The target is type-4 uracil-DNA glycosylase, or possibly one domain of it: MMKQIQMQKLMKEIQECKKCFLWKTRNIPLIGDGNIDANIMFIGEAPGYYEDLKGKAFVGNAGKIFDQLLEIAKLKRSQIYITNILKCHPPKNKDPTSDSIKHCIKYLFVQLKIVKPKIIVTLGKYATKELFLRVKIPFTKISDIHGSVFKIKSSYGMVKLIAMYHPSSACHNPFLLSILKEDMKKCF

The starting design was a 68-residue minibinder: MSRRLTESEVLREARRQGLVLEEYDNERVYRLVVLAIQVVAREAGVSPDEVRLTVDLKDDGVEITYRV

Predicted structure:
Amino acid sequence: MMKQIQMQKLMKEIQECKKCFLWKTRNIPLIGDGNIDANIMFIGEAPGYYEDLKGKAFVGNAGKIFDQLLEIAKLKRSQIYITNILKCHPPKNKDPTSDSIKHCIKYLFVQLKIVKPKIIVTLGKYATKELFLRVKIPFTKISDIHGSVFKIKSSYGMVKLIAMYHPSSACHNPFLLSILKEDMKKCF
Amino acid sequence: MSRRLTESEVLREARRQGLVLEEYDNERVYRLVVLAIQVVAREAGVSPDEVRLTVDLKDDGVEITYRV
């Protein structure tokens, strides 16, 4: 009850947000999807073209790969919460700018305080950099640490932080897809 | 099975294998983890991509465990 009210309040704030240039080109901002009571939270980079068009998280090609990864872990979308560090689609799926991240990242930290996940999985270098910065662990590249579990203390208990490649990187790369599948299998 | 590594063990093994560590690095946890992955991969004869560590960030240090 309290989490749902807090999340609806945040959604309203995000829907009205004009703090970075992405509001000028987005169709609809996306706060996230899934279960606000979940123990597992996945954090990606930004909404893609189809996500922005349909108003729903992880429904494009990367989302189809993500569903395969959930199946390997024996997880359903109803058992997880998923969001991105940016809530608005960058035009042409361009990489997040530092300005966009600076203004948008605060919404993610509010979501973390609401959901209080025991397991956080960052997908791709942008989400990983922001979460590792928050816990004061420097980050260089996903290939260094993918699938390793960092146990950190939080205000609500021990949290496992896990970095993985973004599913979009595996769309045409069988090697990365196999790594993602193995990481999901071993972590869950 | 899980095995525990200490920072000293990782550093000692890295030096035995000829790996160089910069002494002035302020952010040693990440570098220690990367080094531990390389050490475990080399000792096990596997790719670093097959190594997955559990890193426990404690108040006074770091504890690393892994499964083979």

All structures here were computed, and every statement about binding is a prediction from a modelled interface, not a measurement.

## Design 1: E27P/L35A

In the starting binder, our first template, loop residue E27 lay against the target's P138, while L35 in helix 2 made no steady target contact. With E27P/L35A, predicted binding was sharply reduced, and no reliable pose emerged. Proline may have constrained the loop, or alanine may have weakened the binder's own packing.

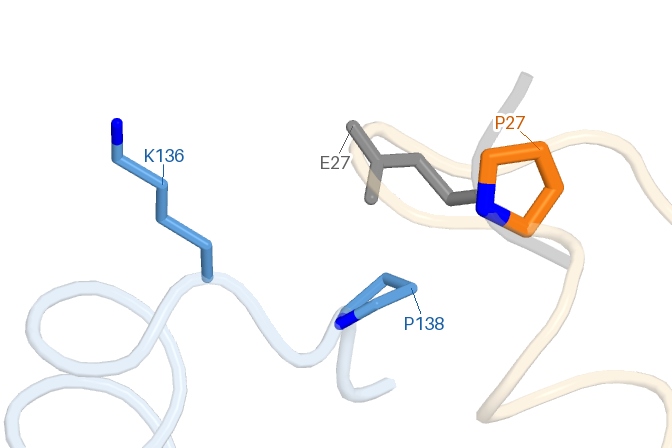
E27P near the target's K136 and P138, with the old side chain in gray, the new one in orange and target residues in blue. These views use one predicted model apiece and draw its polar contacts as dashes; the description keeps to bonds found in a majority of the models.

## Design 2: Y30R/V55L/D56E

Y30, in helix 2, nestled against target residues I137 to T140, D144 and I145, and hydrogen-bonded to D144 and the backbone of T140 and K141. In strand 2, V55 paired with the backbone of the target's V149 and K151 and touched F150, while D56 met K151.

The modelled interface deteriorated badly, leaving the binder's position uncertain. Losing tyrosine's combination of ring and hydroxyl is a plausible cause, though the strand changed too.

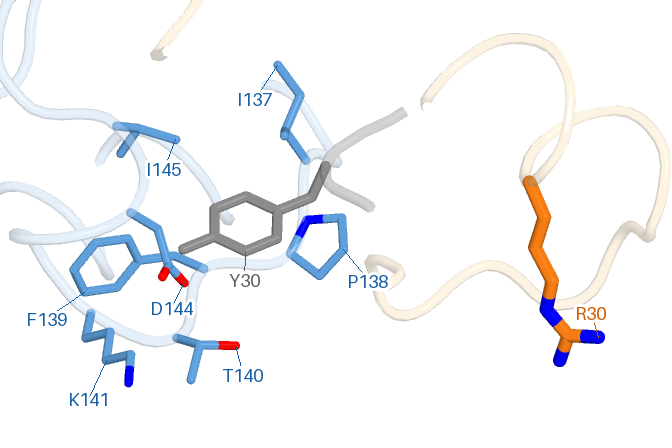
Y30R laid onto the template's pose, beside target residues I137 to K141, D144 and I145.

## Design 3: Y24S/E27P

Here E27P, next to the target's P138, was paired with a substitution at Y24, a loop residue with no consistent target contact. Predicted binding was reduced, and the binder could not be placed with confidence. Suspicion fell on the proline shared with design 1, although it was never tested alone.

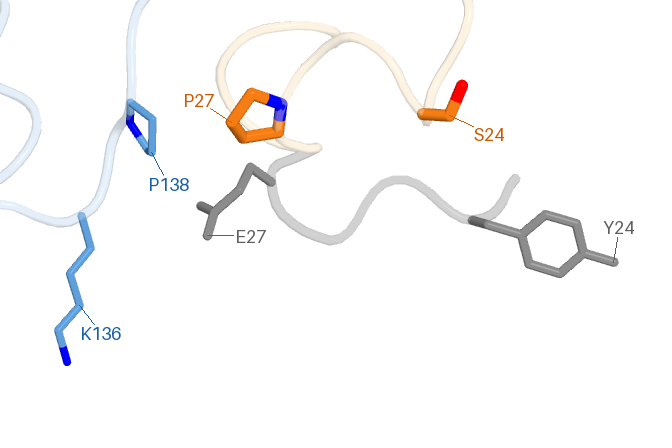
E27P and Y24S, with the target's K136 and P138.

## Design 4: N26E/I37R

Loop residue N26 had no regular partner on the target, and I37 in helix 2 only grazed its D144, I145 and S148. The modelled interface improved, making this the template.

R37 lay against the target's D144 and hydrogen-bonded to H146 and the backbone of S143 and D144, while E26 brushed K136 and P138. A long hydrogen-bond donor probably suited this polar loop better than isoleucine, though E26 may have contributed.

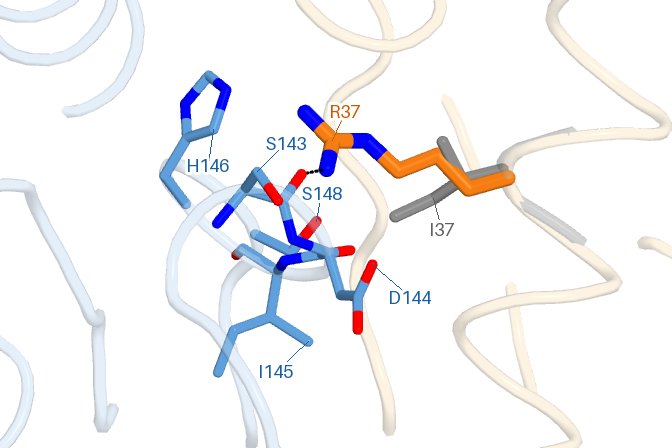
I37R beside target residues S143 to H146 and S148.

## Design 5: L53Y/V55I

Both binder residues held strand 2 to the target through their backbones, L53 at S148 and V149, and V55 at V149 and K151. A large drop in predicted binding followed, with no dependable pose. Backbone pairing needs the side chains to fit as well, and these larger ones may have crowded it.

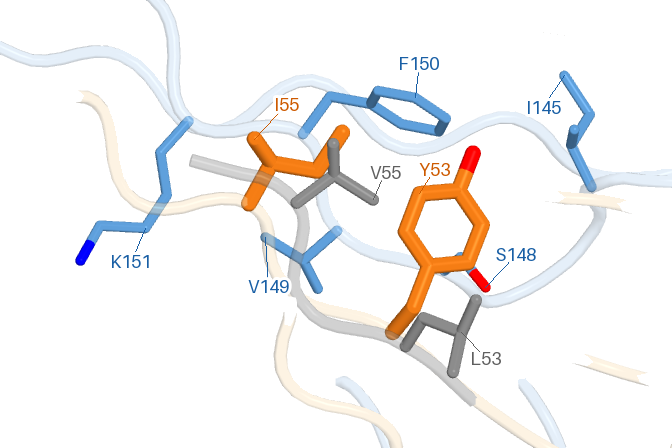
L53Y and V55I laid onto the template's pose, near the target's I145 and S148 to K151.

## Design 6: E27D/V34M

The binder's E27 rested on the target's P138, and V34 in helix 2 on D144. The modelled interface deteriorated severely, and no convincing arrangement was found. Methionine may have been a poor fit beside D144, but the shorter acid at position 27 could also have been responsible.

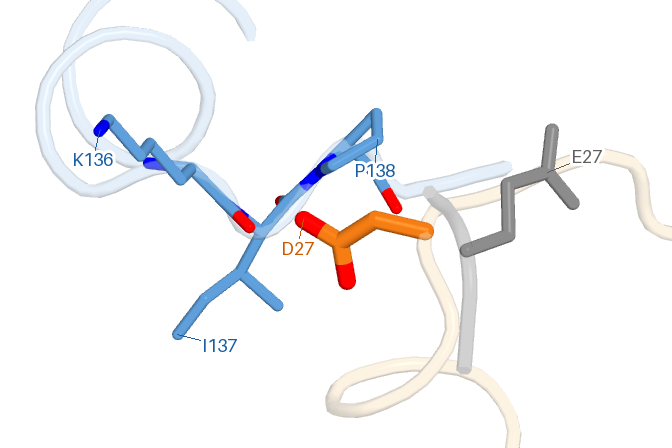
E27D laid onto the template's pose, near the target's K136, I137 and P138.

## Design 7: V29E/Y30W/L53Q

V29 in helix 2 skimmed the target's I137, Y30 hydrogen-bonded to its T140, K141 and D144, and L53 paired with its strand. Predicted binding fell steeply, and the pose was unresolved. Tryptophan lacks tyrosine's hydroxyl, and the other substitutions swapped hydrophobic side chains for polar ones, so any of them could have mattered.

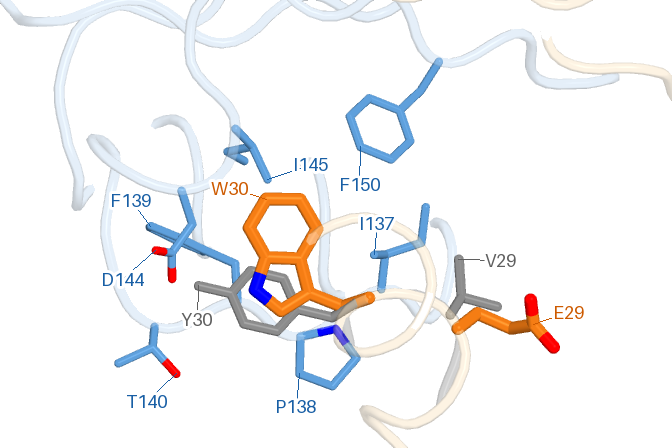
Y30W and V29E laid onto the template's pose, with target residues including I137, D144 and F150.

## Design 8: L53I/V55F

These substitutions returned to the binder residues paired with the target's S148, V149 and K151. Predicted binding was greatly reduced, without a trustworthy pose. Both side chains remained hydrophobic, which suggests that shape mattered at one or both positions.

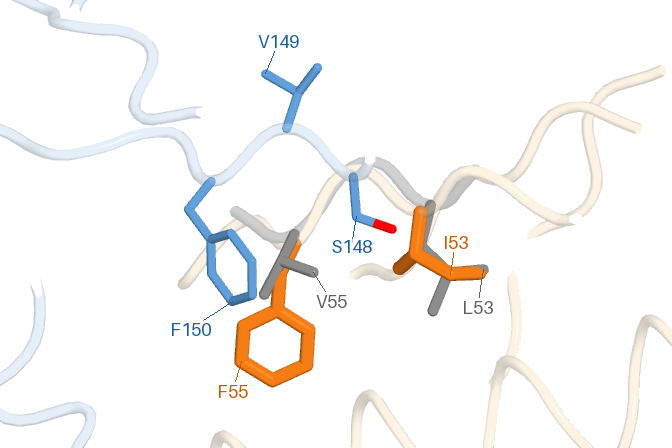
L53I and V55F laid onto the template's pose, beside the target's S148, V149 and F150.

## Design 9: E27N/T54V

E27 touched the target's P138, and T54 in strand 2 leaned on its K151. Predicted binding improved, and both substitutions joined the template.

N27 kept the P138 contact and hydrogen-bonded to the backbone of the target's K136, something an amide can do as a donor. V54 stayed against K151, where valine may have suited both the strand and the lysine's hydrocarbon stem. The binder's Y30 also traded contact with P138 for I137.

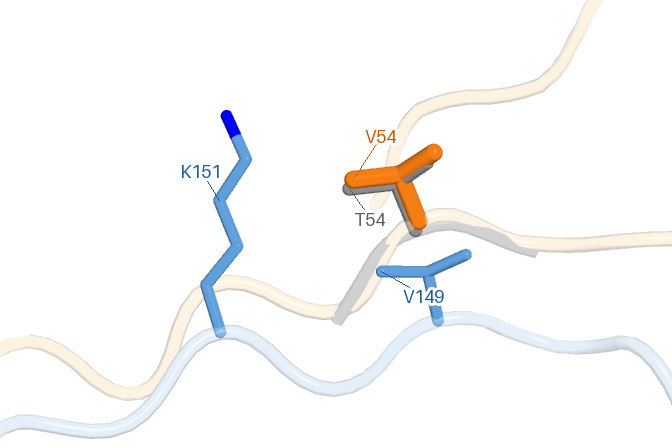
T54V beside the target's V149 and K151.

## Design 10: D25P/Q38R/L57V

Neither D25 in the loop nor Q38 in helix 2 contacted the target steadily, whereas L57 touched its I137 and paired with the backbone of K151. The modelled interface improved, and all three substitutions were carried forward.

V57 kept the pairing but lost I137, while P25 and R38 lightly touched the target's T140 and D144, respectively. The binder's Y24 now hydrogen-bonded to D144, and Y30 regained P138. A reshaped loop or positive charge near D144 may have helped.

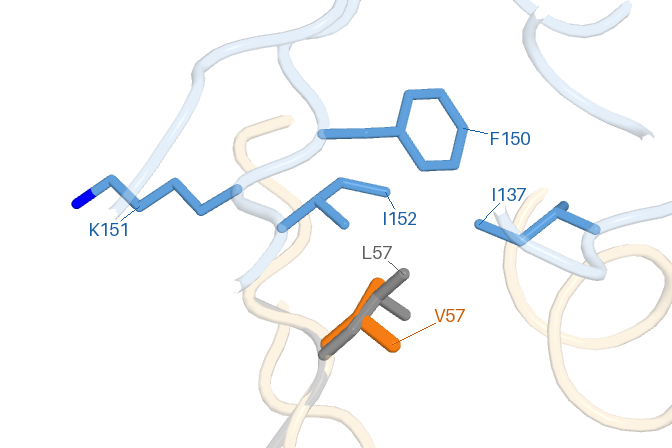
L57V with the target's I137, F150, K151 and I152.

## Design 11: D49E/R52L

In the loop before strand 2, D49 hydrogen-bonded to the target's H146 and touched I179. R52 stretched across its G147, E182 and K186 and formed a salt bridge with D183. Predicted binding was much reduced.

E49 lost the H146 hydrogen bond, L52 retained only K186, and that target lysine now sat close to the binder's like-charged R37. Losing the polar anchors probably let the loop shift unfavorably.

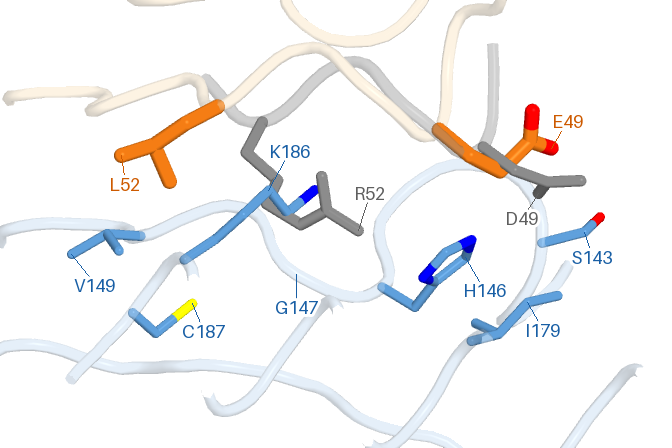
D49E and R52L among target residues including H146, G147, I179 and K186.

## Design 12: P25V/D49N

The binder's P25 just reached the target's T140, and D49 engaged H146 and I179. Predicted binding was essentially unchanged, so the template stayed.

N49 preserved aspartate's contacts, suggesting that size and hydrogen bonding mattered more here than charge. V25 had no steady partner, and the binder's Y24 let go of T140 and D144 at no evident net cost.

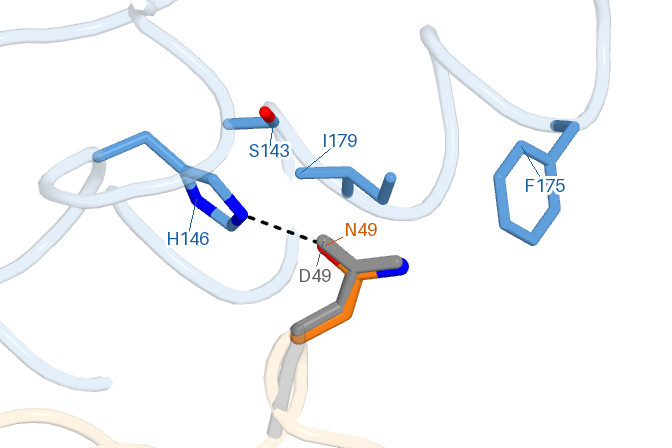
D49N near the target's S143, H146, F175 and I179.

## Design 13: N27Q/L53Q

N27 sat against the target's P138, while L53 made backbone hydrogen bonds to S148 and V149. The modelled interface deteriorated markedly.

Q27 added a hydrogen bond to T140, and Q53 still bonded to S148 and V149, but the binder's Y30 slipped off I137 and P138. These contacts do not fully explain the drop; leucine may have been supporting the binder's fold.

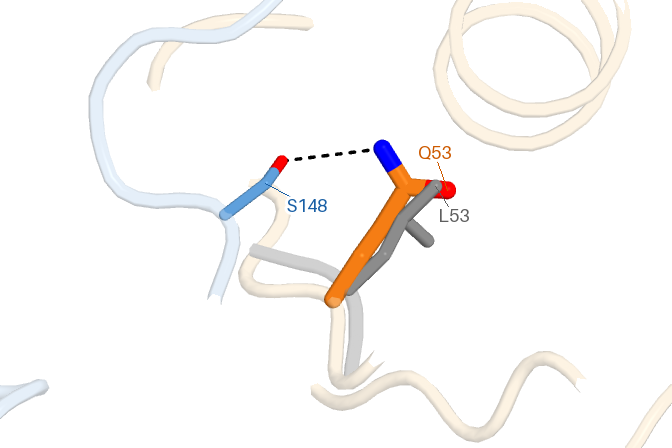
L53Q beside the target's S148.

## Design 14: Y30T/R37L

Y30 spanned the target's loop from I137 to I145, and R37 hydrogen-bonded to its D144 and H146. Predicted binding suffered a large loss.

T30 managed only contact with D144 and a hydrogen bond to the backbone of P138, while L37 scarcely reached S148. Threonine was probably too short to replace the ring, and leucine could not supply arginine's hydrogen bonds.

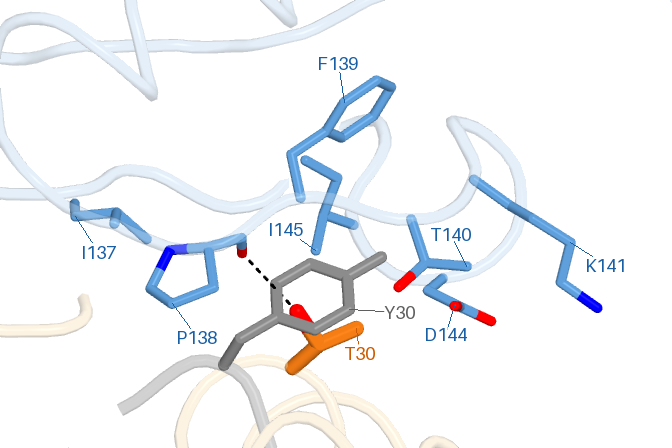
Y30T with target residues I137 to K141, D144 and I145.

## Design 15: Y30Q/V34I

The binder's Y30 and V34, a helical turn apart, both bore on the target's D144, with Y30 also covering the preceding loop. The modelled interface deteriorated drastically, yielding no credible pose. Glutamine can hydrogen-bond but lacks a broad ring, and isoleucine may have added unwelcome bulk.

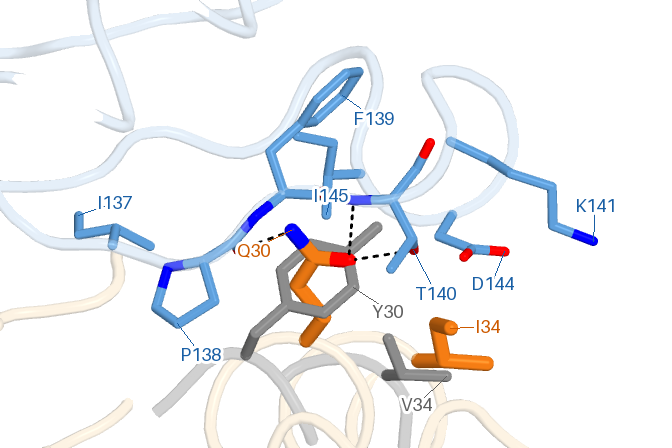
Y30Q and V34I near target residues I137 to K141, D144 and I145.

## Design 16: N27V/R52Y

N27 contacted the target's P138, and R52 made its salt bridge with D183. Predicted binding was strongly reduced.

V27 still met P138, and Y52 covered the same target residues as arginine, but a neutral hydrogen bond replaced the salt bridge. The binder's Y24 also lost its contacts. Positive charge probably mattered beside the acidic E182 and D183, though V27 may share the blame.

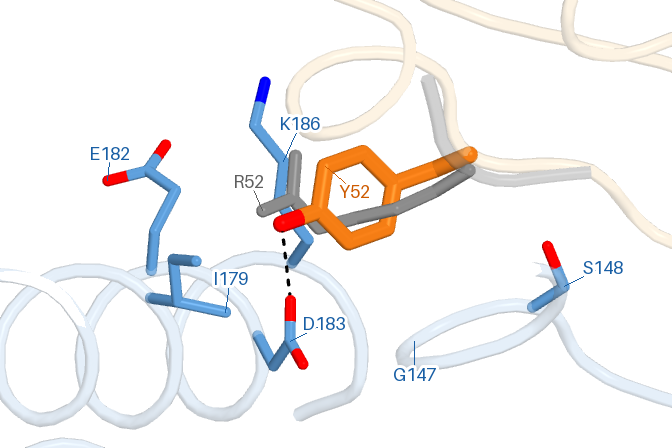
R52Y among the target's G147, S148, I179, E182, D183 and K186.

## Design 17: Y24T/V33A

Y24 touched the target's T140 and hydrogen-bonded to D144, while V33 in helix 2 rested on F150. The modelled interface improved, and this became the template.

T24 made no lasting target contact, A33 stayed on F150, and the binder's V29 now reached F150 too. Meanwhile N27 lost P138, and Y30 lost I137 and P138. Alanine may have let the helix settle closer, but the contacts alone do not explain the gain.

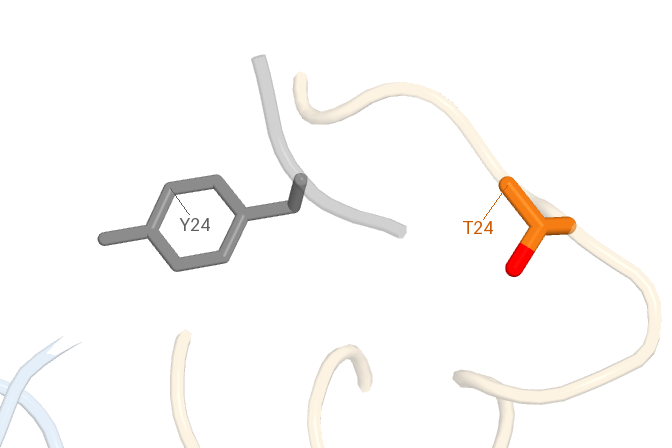
Y24T, with the previous binder laid onto the new pose and no target residue close enough to draw.

## What this target wants

Design 17 was the best overall, with a confidently modelled interface and predicted binding far better than at the start. It carried Y24T/D25P/N26E/E27N/V33A/I37R/Q38R/T54V/L57V.

Its sequence: MSRRLTESEVLREARRQGLVLEETPENRVYRLAVLARRVVAREAGVSPDEVRLVVDVKDDGVEITYRV

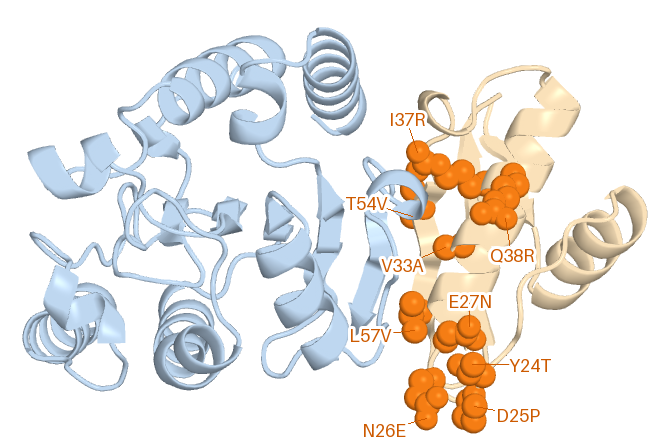
The final complex, with the target in pale blue, the binder in pale orange and side chains that differ from the start as orange spheres.

The predictions favor a binder that pairs a strand with the target's V149 and K151 while laying a helix across the loop around D144. On the helix, they favor tyrosine at 30 for packing and hydrogen bonding, valine at 34, and arginines at 37 and 38, the last forming a salt bridge with D144 in the final model. Small hydrophobic residues at 29 and 33 suit the target's F150.

On the strand, they favor leucine at 53 and valines at 54, 55 and 57, with D56 forming a salt bridge to the target's K151. The preceding loop needs aspartate or asparagine at 49 for the target's H146, and arginine at 52 for D183.

The predictions argue against replacing the binder's Y30, R52 or L53, enlarging V34 or V55, or putting proline at 27. Since substitutions always came in groups, these preferences remain inferences about each position.